User: My target is a Holliday junction resolvase, an enzyme that cuts four-way DNA junctions. Where does my minibinder sit on it?

Target: MRDVPAQRRLPPPGPVTAGKPWTGQGLDDFTSWLGGTVYGEGLIYRGDADFEQLGPRGQITVVEFKKQGEKPVGRGQLAWLRARGRQDRTEVRIVRELTTDYDDPDRLVWFWNPLEPVKEAQELTLSHVAAWIDSRAYRPVQVD

Starting binder: MSSTEDDIVELAEILQDDDFDLAEARRLLRPFLPEVDRGSVAEAADFLIERYKRRHPDAPEPDPEYVEVNLPYVIKIIEVEER

Predicted complex (target, then binder):
């Protein structure tokens, strides 16, 4: 049998998480502590994406960037990104570094919609990703 | 069990880990890349998962979808490095 964990109620001020200690010194401290809270029963993911924008027709673009040396997209974050992508007017992409060559800062990346099979992932440059992001941010320019 | 089979099973374990070490996954995969990368992503994942299940028949059922998310990225990194 398991007792209900204390984390269903606010802890007293002081360090109580695996992450940054919460000392009760304001919202920055609280949000850092909240982000480090150990996941309870039923919590799949808590966090935000690296990049989000809202376009002129209410379209939302969510992009998660992963450097080559970072951990993969974990199951919780993947489930969350997929859930975001299923929301109305919302597009999600995961961008994973393929090259880390300092001499070519316009890195090759793998550009993937997590609602699609991995075989649909595209090899793009960061310049192409930036252009794609901008195409969701602004009204289409009339072309003669 | 051979050390080769041990490496294949270890790779399957690593690719299911939310915290896996990409460098270790690359190291384990590189010697077997021709065998793994002959067909579809699903076939490659099945290759790893079947060997894992044979070694660990009482373990929880593997998540083939998550292996299919992680394995192609490791393959792609190796391919780009070899250009």
């Amino acid at each position: 049998m398991r007792d209900v964990p204390a984390q269903r109620r606010l802890p007293p001020p002081g360090p109580v998480t695996a992450g940054k200690p919460w000392t009760g010194q304001g919202l920055d401290d609280f949000t850092s502590w909240l982000g480090g809270t150990v996941y309870g029963e039923g919590l799949i993911y808590r966090g935000d994406a690296d990049f989000e924008q809202l376009g002129p027709r209410g379209q939302i673009t969510v992009v998660e960037f992963k450097k080559q040396g970072e951990k993969p997209v974990g199951r919780g974050q993947l489930a969350w990104l997929r859930a975001r992508g299923r929301q109305d007017r919302t597009e999600v992409r995961i961008v994973r570094e393929l090259t880390t060559d300092y001499d070519d800062p316009d890195r090759l990346v793998w550009f993937w919609n997590p609602l699609e099979p991995v075989k649909e992932a595209q090899e793009l440059t960061l310049s192409h990703v930036a252009a794609w992001i901008d195409s969701r941010a602004y009204r289409p320019v009339q072309v003669d | 069990m051979s050390s080769t089979e041990d490496d294949i099973v270890e790779l399957a374990e690593i690719l299911q880990d939310d915290d896996f070490d990409l460098a270790e996954a690359r190291r384990l995969l590189r010697p077997f890349l021709p065998e793994v990368d002959r067909g579809s992503v699903a076939e490659a994942a099945d290759f790893l998962i079947e060997r894992y299940k044979r070694r660990h028949p009482d373990a929880p059922e593997p998540d083939p979808e998550y292996v299919e998310v992680n394995l192609p990225y490791v393959i792609k990194i190796i391919e780009v490095e070899e250009r």

Advisor: The site spans a target loop from Gln68 to Gly74, a helix bearing Arg75 and Arg82, and a strand surface including Leu98, Trp110 and Glu123, with Val118 nearby. The end of binder helix 1 and the following loop meet the target's loop and Arg75, while binder helix 4 lies across the strands. These structures are computed, so every effect on binding is a prediction rather than a measurement.

User: What does Pro72→Tyr do in binder helix 4?

Advisor: It scores level with the start, which remains the running best. Proline rests against target Trp110 and Val118, whereas tyrosine meets Val118 and Lys119. Binder Glu68 gains contact with target Val118, but binder Lys76 leaves Trp110, so the exchanges may cancel.

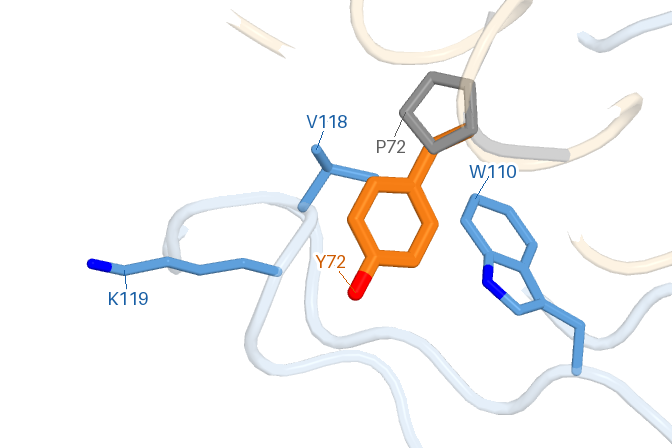
Binder Pro72→Tyr, with the old side chain gray, the new one orange, and target Trp110, Val118 and Lys119 blue. These views use one predicted model apiece and draw its polar contacts as dashes; some don't hold up in repeat predictions, and the text doesn't count them.

User: And Gln16→Asn, in binder helix 1?

Advisor: Predicted affinity increases, making this the running best. Both residues hydrogen-bond to target Arg75 through their backbone, but asparagine adds another hydrogen bond to it. The shorter side chain probably places its amide better for that arginine.

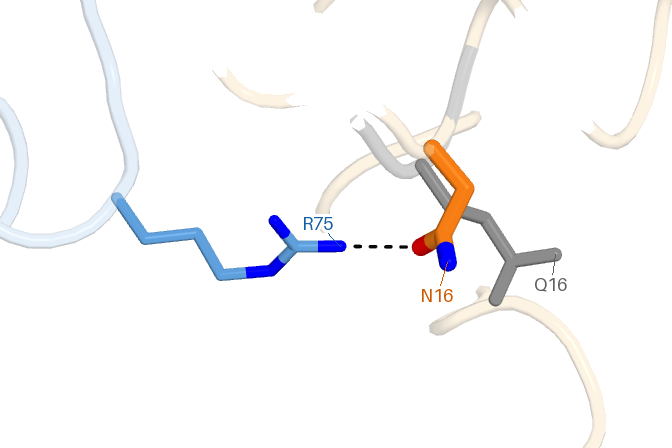
Binder Gln16→Asn beside target Arg75.

User: How does Asp18→Glu fare in the following binder loop?

Advisor: It scores below the running best. Either acid lies against target Gly74 and Arg75, forming a salt bridge with the arginine and a hydrogen bond to its backbone. The contacts don't explain the drop, though a longer chain might hold that geometry less comfortably.

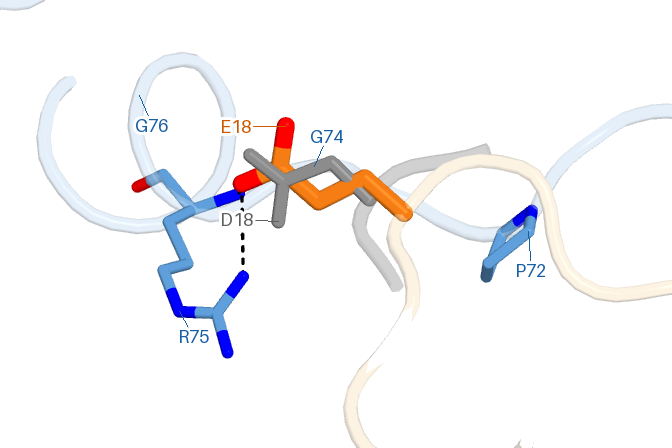
Binder Asp18→Glu with target Pro72, Gly74, Arg75 and Gly76.

User: What about Phe20→Gly in the same loop?

Advisor: The modelled interface improves, and the mutation is carried forward. The phenyl ring lies against target Pro72, which glycine only grazes, but binder Leu22 now shifts from target Gln68 onto that proline. Removing the ring may let the loop settle while leucine supplies the nonpolar contact.

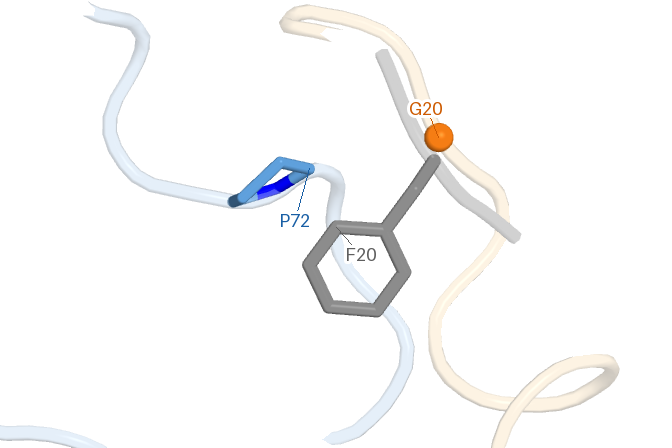
Binder Phe20→Gly near target Pro72.

User: Does Arg26→Leu in binder helix 2 change anything?

Advisor: Predicted affinity holds steady, so arginine stays. Leucine cannot reproduce its hydrogen bond to target Gln68 and scarcely reaches that residue, suggesting the bond contributes little.

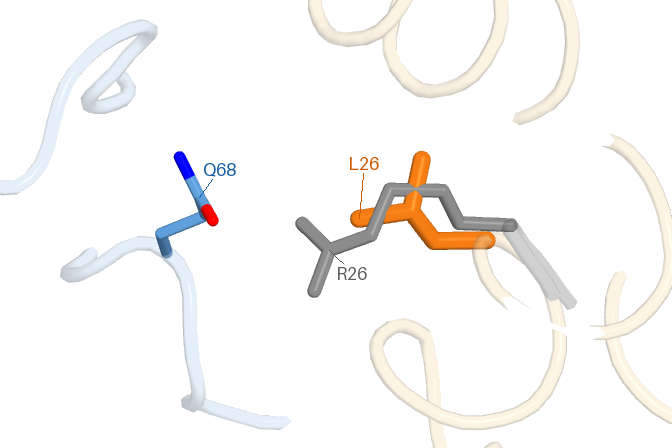
Binder Arg26→Leu beside target Gln68.

User: Back in the binder loop, what happens with Asp18→Ala?

Advisor: It comes out far behind in the prediction. Alanine has no carboxylate to pair with target Arg75 and keeps no stable contact. Binder Asn16 also loses its hydrogen bonds to that arginine, and binder Tyr66 its bond to the target Val73 backbone. Some new packing appears along binder helix 4, but the aspartate seems to organize a polar network that this cannot replace.

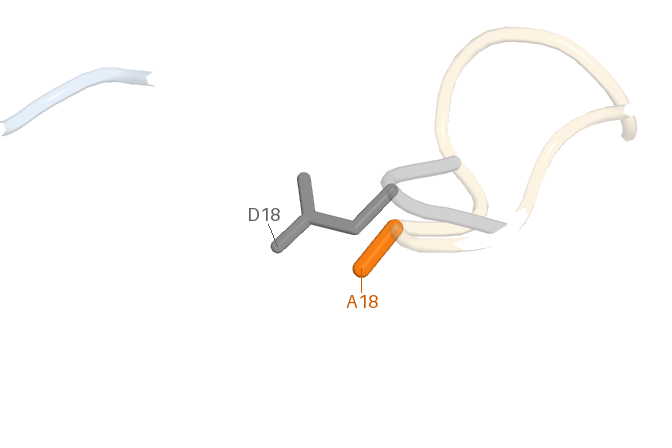
Binder Asp18→Ala, with the old binder laid onto the new pose.

User: And Asp18→Met at that position?

Advisor: The calculation strongly disfavors it. No reliable binding arrangement emerges, so there are no new contacts to interpret. Methionine is long but uncharged; together with alanine and glutamate, it suggests that target Arg75 prefers both the charge and the short reach of aspartate.

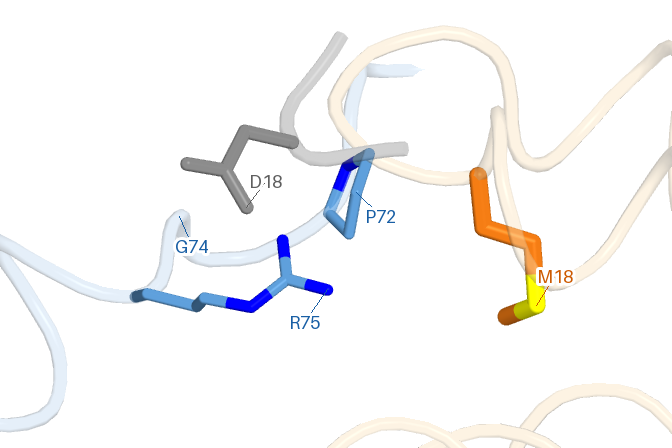
Binder Asp18→Met laid onto the earlier design's pose, with target Pro72, Gly74 and Arg75.

User: How does Arg26→His in binder helix 2 compare?

Advisor: It scores about even with the running best and is not kept. Histidine gives up the hydrogen bond to target Gln68 and finds no lasting partner, again suggesting that bond is dispensable. Elsewhere, binder Val80 gains target Leu108, while binder Pro72 leaves target Trp110.

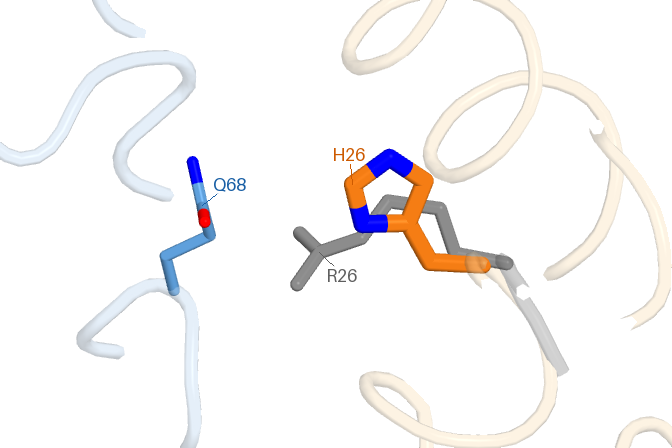
Binder Arg26→His near target Gln68.

User: What does the trial of Lys76→Arg in binder helix 4 show?

Advisor: The modelled interface deteriorates. Lysine lies along target Leu98 and Trp110 and forms a salt bridge with Glu123; arginine retains only Leu98. Binder Pro72 also loses target Trp110, and binder Val80 loses target Leu98. The charge is unchanged, so the broader tip may fit poorly in this setting.

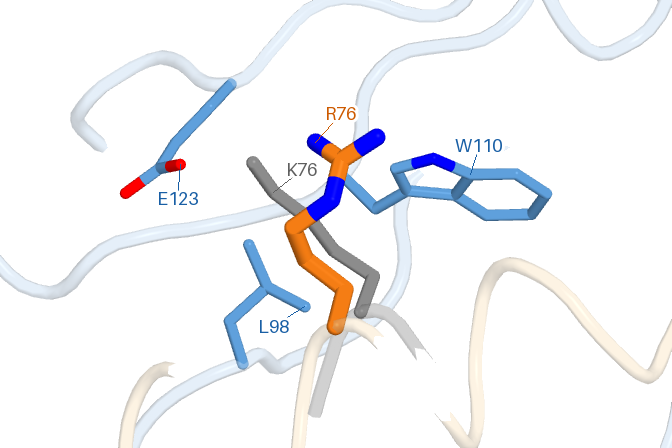
Binder Lys76→Arg with target Leu98, Trp110 and Glu123.

User: What about Asn70→Trp in the same helix?

Advisor: Predicted affinity decreases sharply. Asparagine only brushes target Pro72 and Arg96, and tryptophan makes little more than glancing contact with target Val73. Meanwhile, binder Leu22 comes off target Pro72 and binder Val69 off target Leu78. The bulky ring probably disturbs how the binder sits.

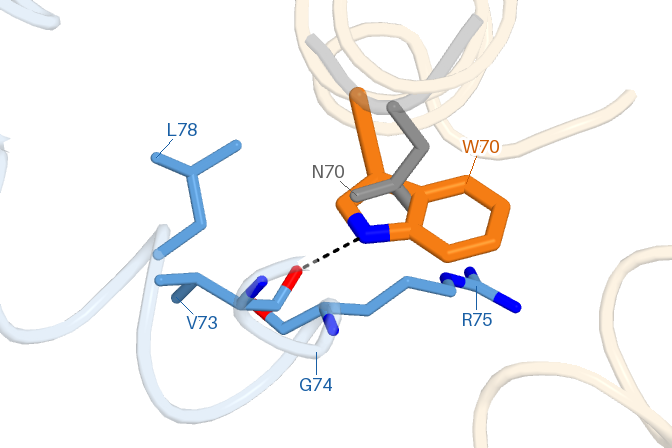
Binder Asn70→Trp, with the old binder laid onto the new pose, beside target Val73, Gly74, Arg75 and Leu78.

User: And Asp17→Leu, in the loop after binder helix 1?

Advisor: The calculation has no clear preference, so aspartate stays. Both side chains skim target Pro72, and leucine also skims Arg75. Binder Asp19 loses a salt bridge to target Lys71 at no evident cost. Position 17 appears peripheral, despite its sensitive neighbor.

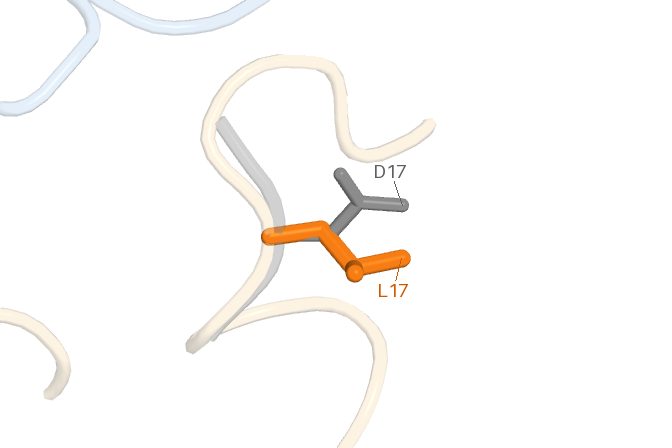
A close-up of binder Asp17→Leu.

User: What does Pro72→Asn do in binder helix 4?

Advisor: It comes out ahead in the prediction and joins Asn16 and Gly20 in the running best. Proline offers only packing against target Trp110 and Val118. Asparagine still touches Val118 and hydrogen-bonds to both its backbone and Trp110, which suits an amide able to donate and accept.

Binder Glu68 and Val69 also reach target Val118, and binder Asn70 meets target Pro72, although contacts with target Gly74 and Leu78 are shed. Replacing proline may also ease the helix, but tyrosine brings no gain here, so that alone seems insufficient.

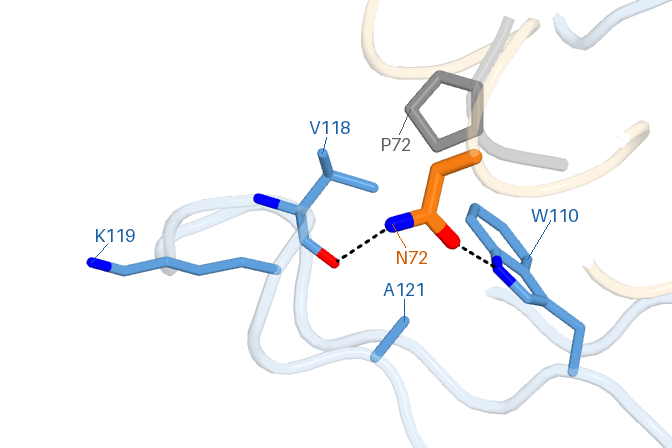
Binder Pro72→Asn with target Trp110, Val118, Lys119 and Ala121.

User: How does Leu22→Pro in binder helix 2 fare?

Advisor: Predicted affinity is essentially unchanged, and leucine stays. The residue's contact moves from target Pro72 to Glu70. Binder Arg26 and Ile77 both let go of target Gln68, while binder Tyr66 regains target Gly74. This edge seems to tolerate several arrangements.

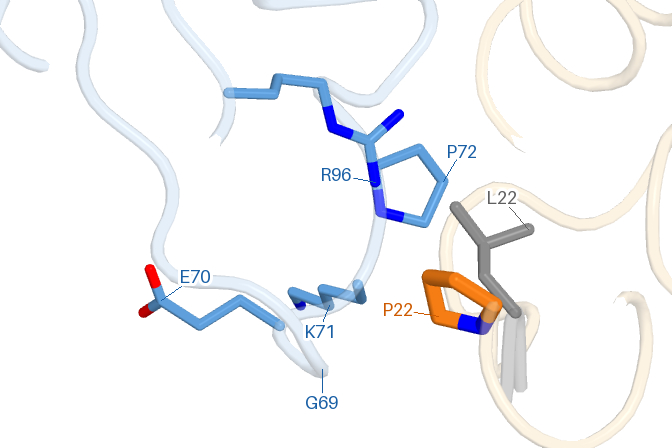
Binder Leu22→Pro near target Glu70, Lys71 and Pro72.

User: What if Lys76→Arg is repeated, now that the binder carries Asn72?

Advisor: This time it scores level, leaving lysine in place. Arginine loses target Trp110 but keeps Leu98 and the Glu123 salt bridge, and binder Ile77 picks up target Leu98. Binder Asn72 may steady this region enough to accommodate a previously disfavored mutation.

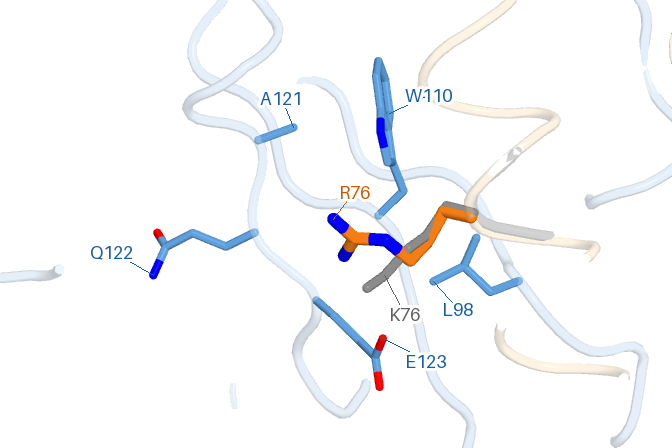
Binder Lys76→Arg beside target Leu98, Trp110, Ala121 and Glu123.

User: And reversing that charge with Lys76→Glu?

Advisor: It is neither favored nor disfavored by the calculation, and is not adopted. Glutamate preserves packing against target Leu98 and Trp110, but puts a negative charge near Glu123 in place of the salt bridge. Binder Asn72 loses its bond to the target Val118 backbone, while binder Ile77 gains target Leu98. Positive charge here appears unnecessary in this design.

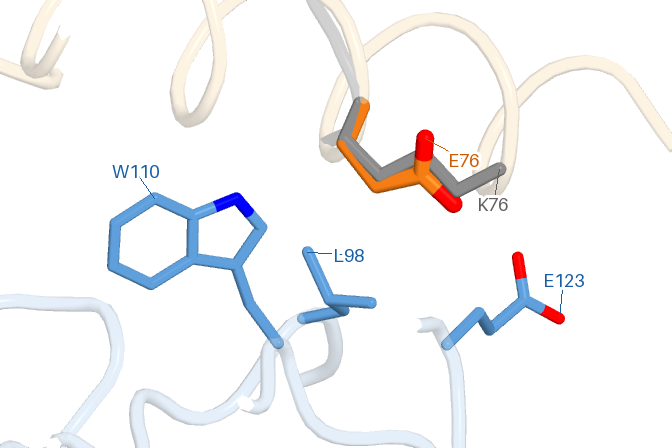
Binder Lys76→Glu with target Leu98, Trp110 and Glu123.

User: What happens with Tyr73→Asn, also in binder helix 4?

Advisor: The prediction is roughly a tie, so tyrosine remains. Its ring covers target Arg96, Leu98 and Trp110, and it hydrogen-bonds to the Glu97 backbone. Asparagine keeps Trp110 and bonds to Arg96 instead. Binder Ile77 replaces binder Lys76 against target Leu98, while binder Asp19 loses target Lys71 and binder Asn72 its bond to target Val118. The contacts don't fully explain why this costs so little.

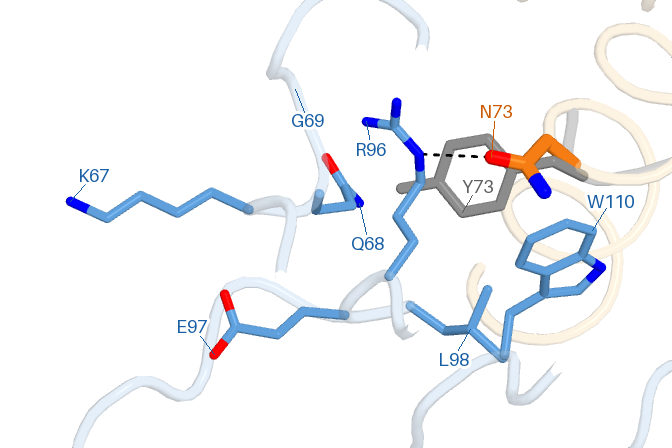
Binder Tyr73→Asn near target Arg96, Glu97, Leu98 and Trp110.

User: How about Asn72→Ser next door?

Advisor: It scores on a par with the running best, which keeps asparagine. Serine stays against target Val118 but lacks the hydrogen bonds to its backbone and to Trp110. Those bonds therefore may not explain asparagine's advantage over proline; a compact residue with an ordinary backbone could be what matters.

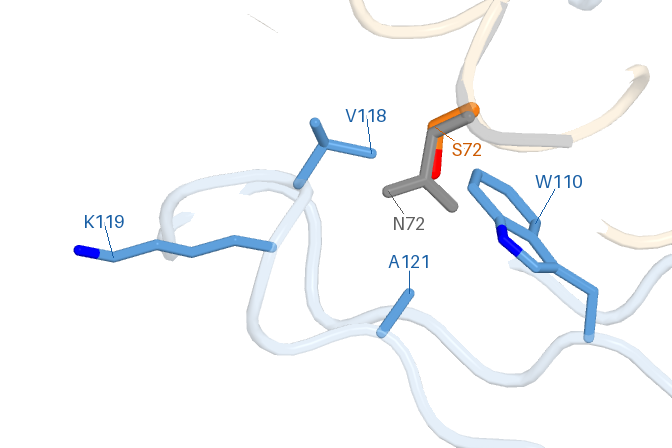
Binder Asn72→Ser with target Trp110, Val118, Lys119 and Ala121.

User: What does Arg83→Met do at the binder's C-terminus?

Advisor: Predicted affinity hardly moves, and arginine is retained. The salt bridge to target Glu123 gives way to faint contact with Leu108 and Glu123. An ion pair on a potentially mobile chain end may be worth little.

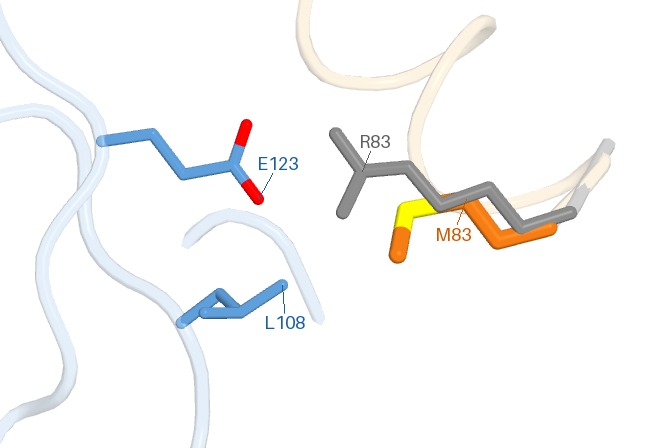
Binder Arg83→Met near target Leu108 and Glu123.

User: And Ile77→Tyr in binder helix 4?

Advisor: The modelled interface neither improves nor deteriorates, so isoleucine stays. The larger ring trades target Gln68 for Glu97 and Leu98. Binder Arg26 loses its hydrogen bond to target Gln68 and binder Asn70 its contact with target Pro72, perhaps offsetting the new packing.

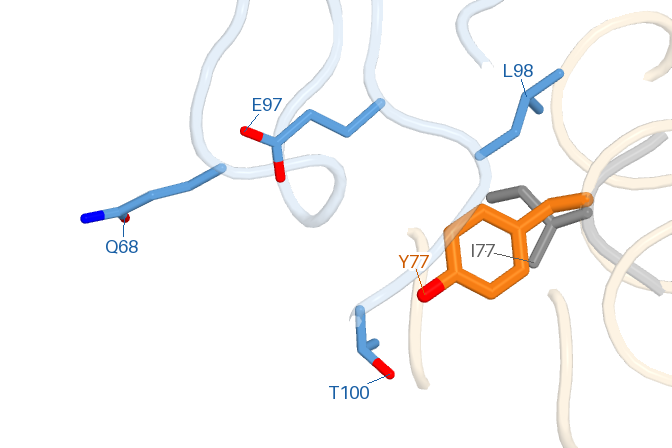
Binder Ile77→Tyr with target Gln68, Glu97, Leu98 and Thr100.

User: Which design is best overall?

Advisor: The binder carrying Gln16→Asn, Phe20→Gly and Pro72→Asn scores far above the start, with a confidently predicted interface.

Final binder: MSSTEDDIVELAEILNDDDGDLAEARRLLRPFLPEVDRGSVAEAADFLIERYKRRHPDAPEPDPEYVEVNLNYVIKIIEVEER

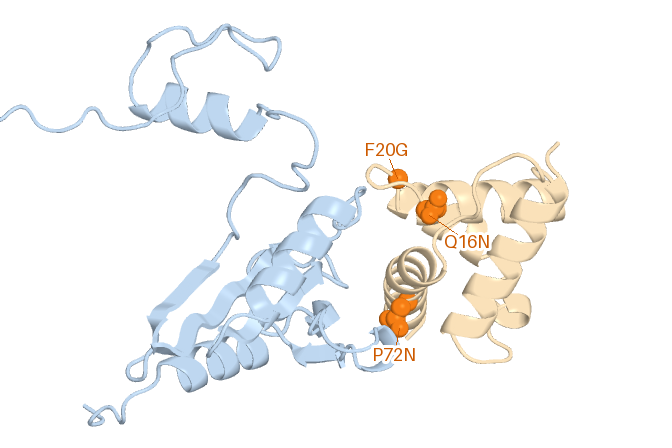
The whole final complex, with the target pale blue, the binder pale orange, and side chains that differ from the start as orange spheres.

User: What does this target want from a binder?

Advisor: The predictions favor a precise polar network around target Arg75: aspartate at binder position 18 above all, and a short amide at 16. Binder Asp63 and Tyr66 also meet that arginine, though neither is varied. Nearby, they favor glycine over phenylalanine at binder position 20, with binder Leu22 covering target Pro72.

Along binder helix 4, they favor a compact residue such as asparagine or serine at 72, facing target Val118. Binder positions 69, 73, 76 and 80 supply packing across target Leu98, Trp110 and Trp112, with some freedom at 73 and 76 once Asn72 is present. Binder positions 17, 22, 26, 77 and 83 tolerate the mutations tried.

The calculations argue against replacing binder Asp18, even with another acid, against a bulky ring at 70, and against arginine at 76 while proline occupies 72.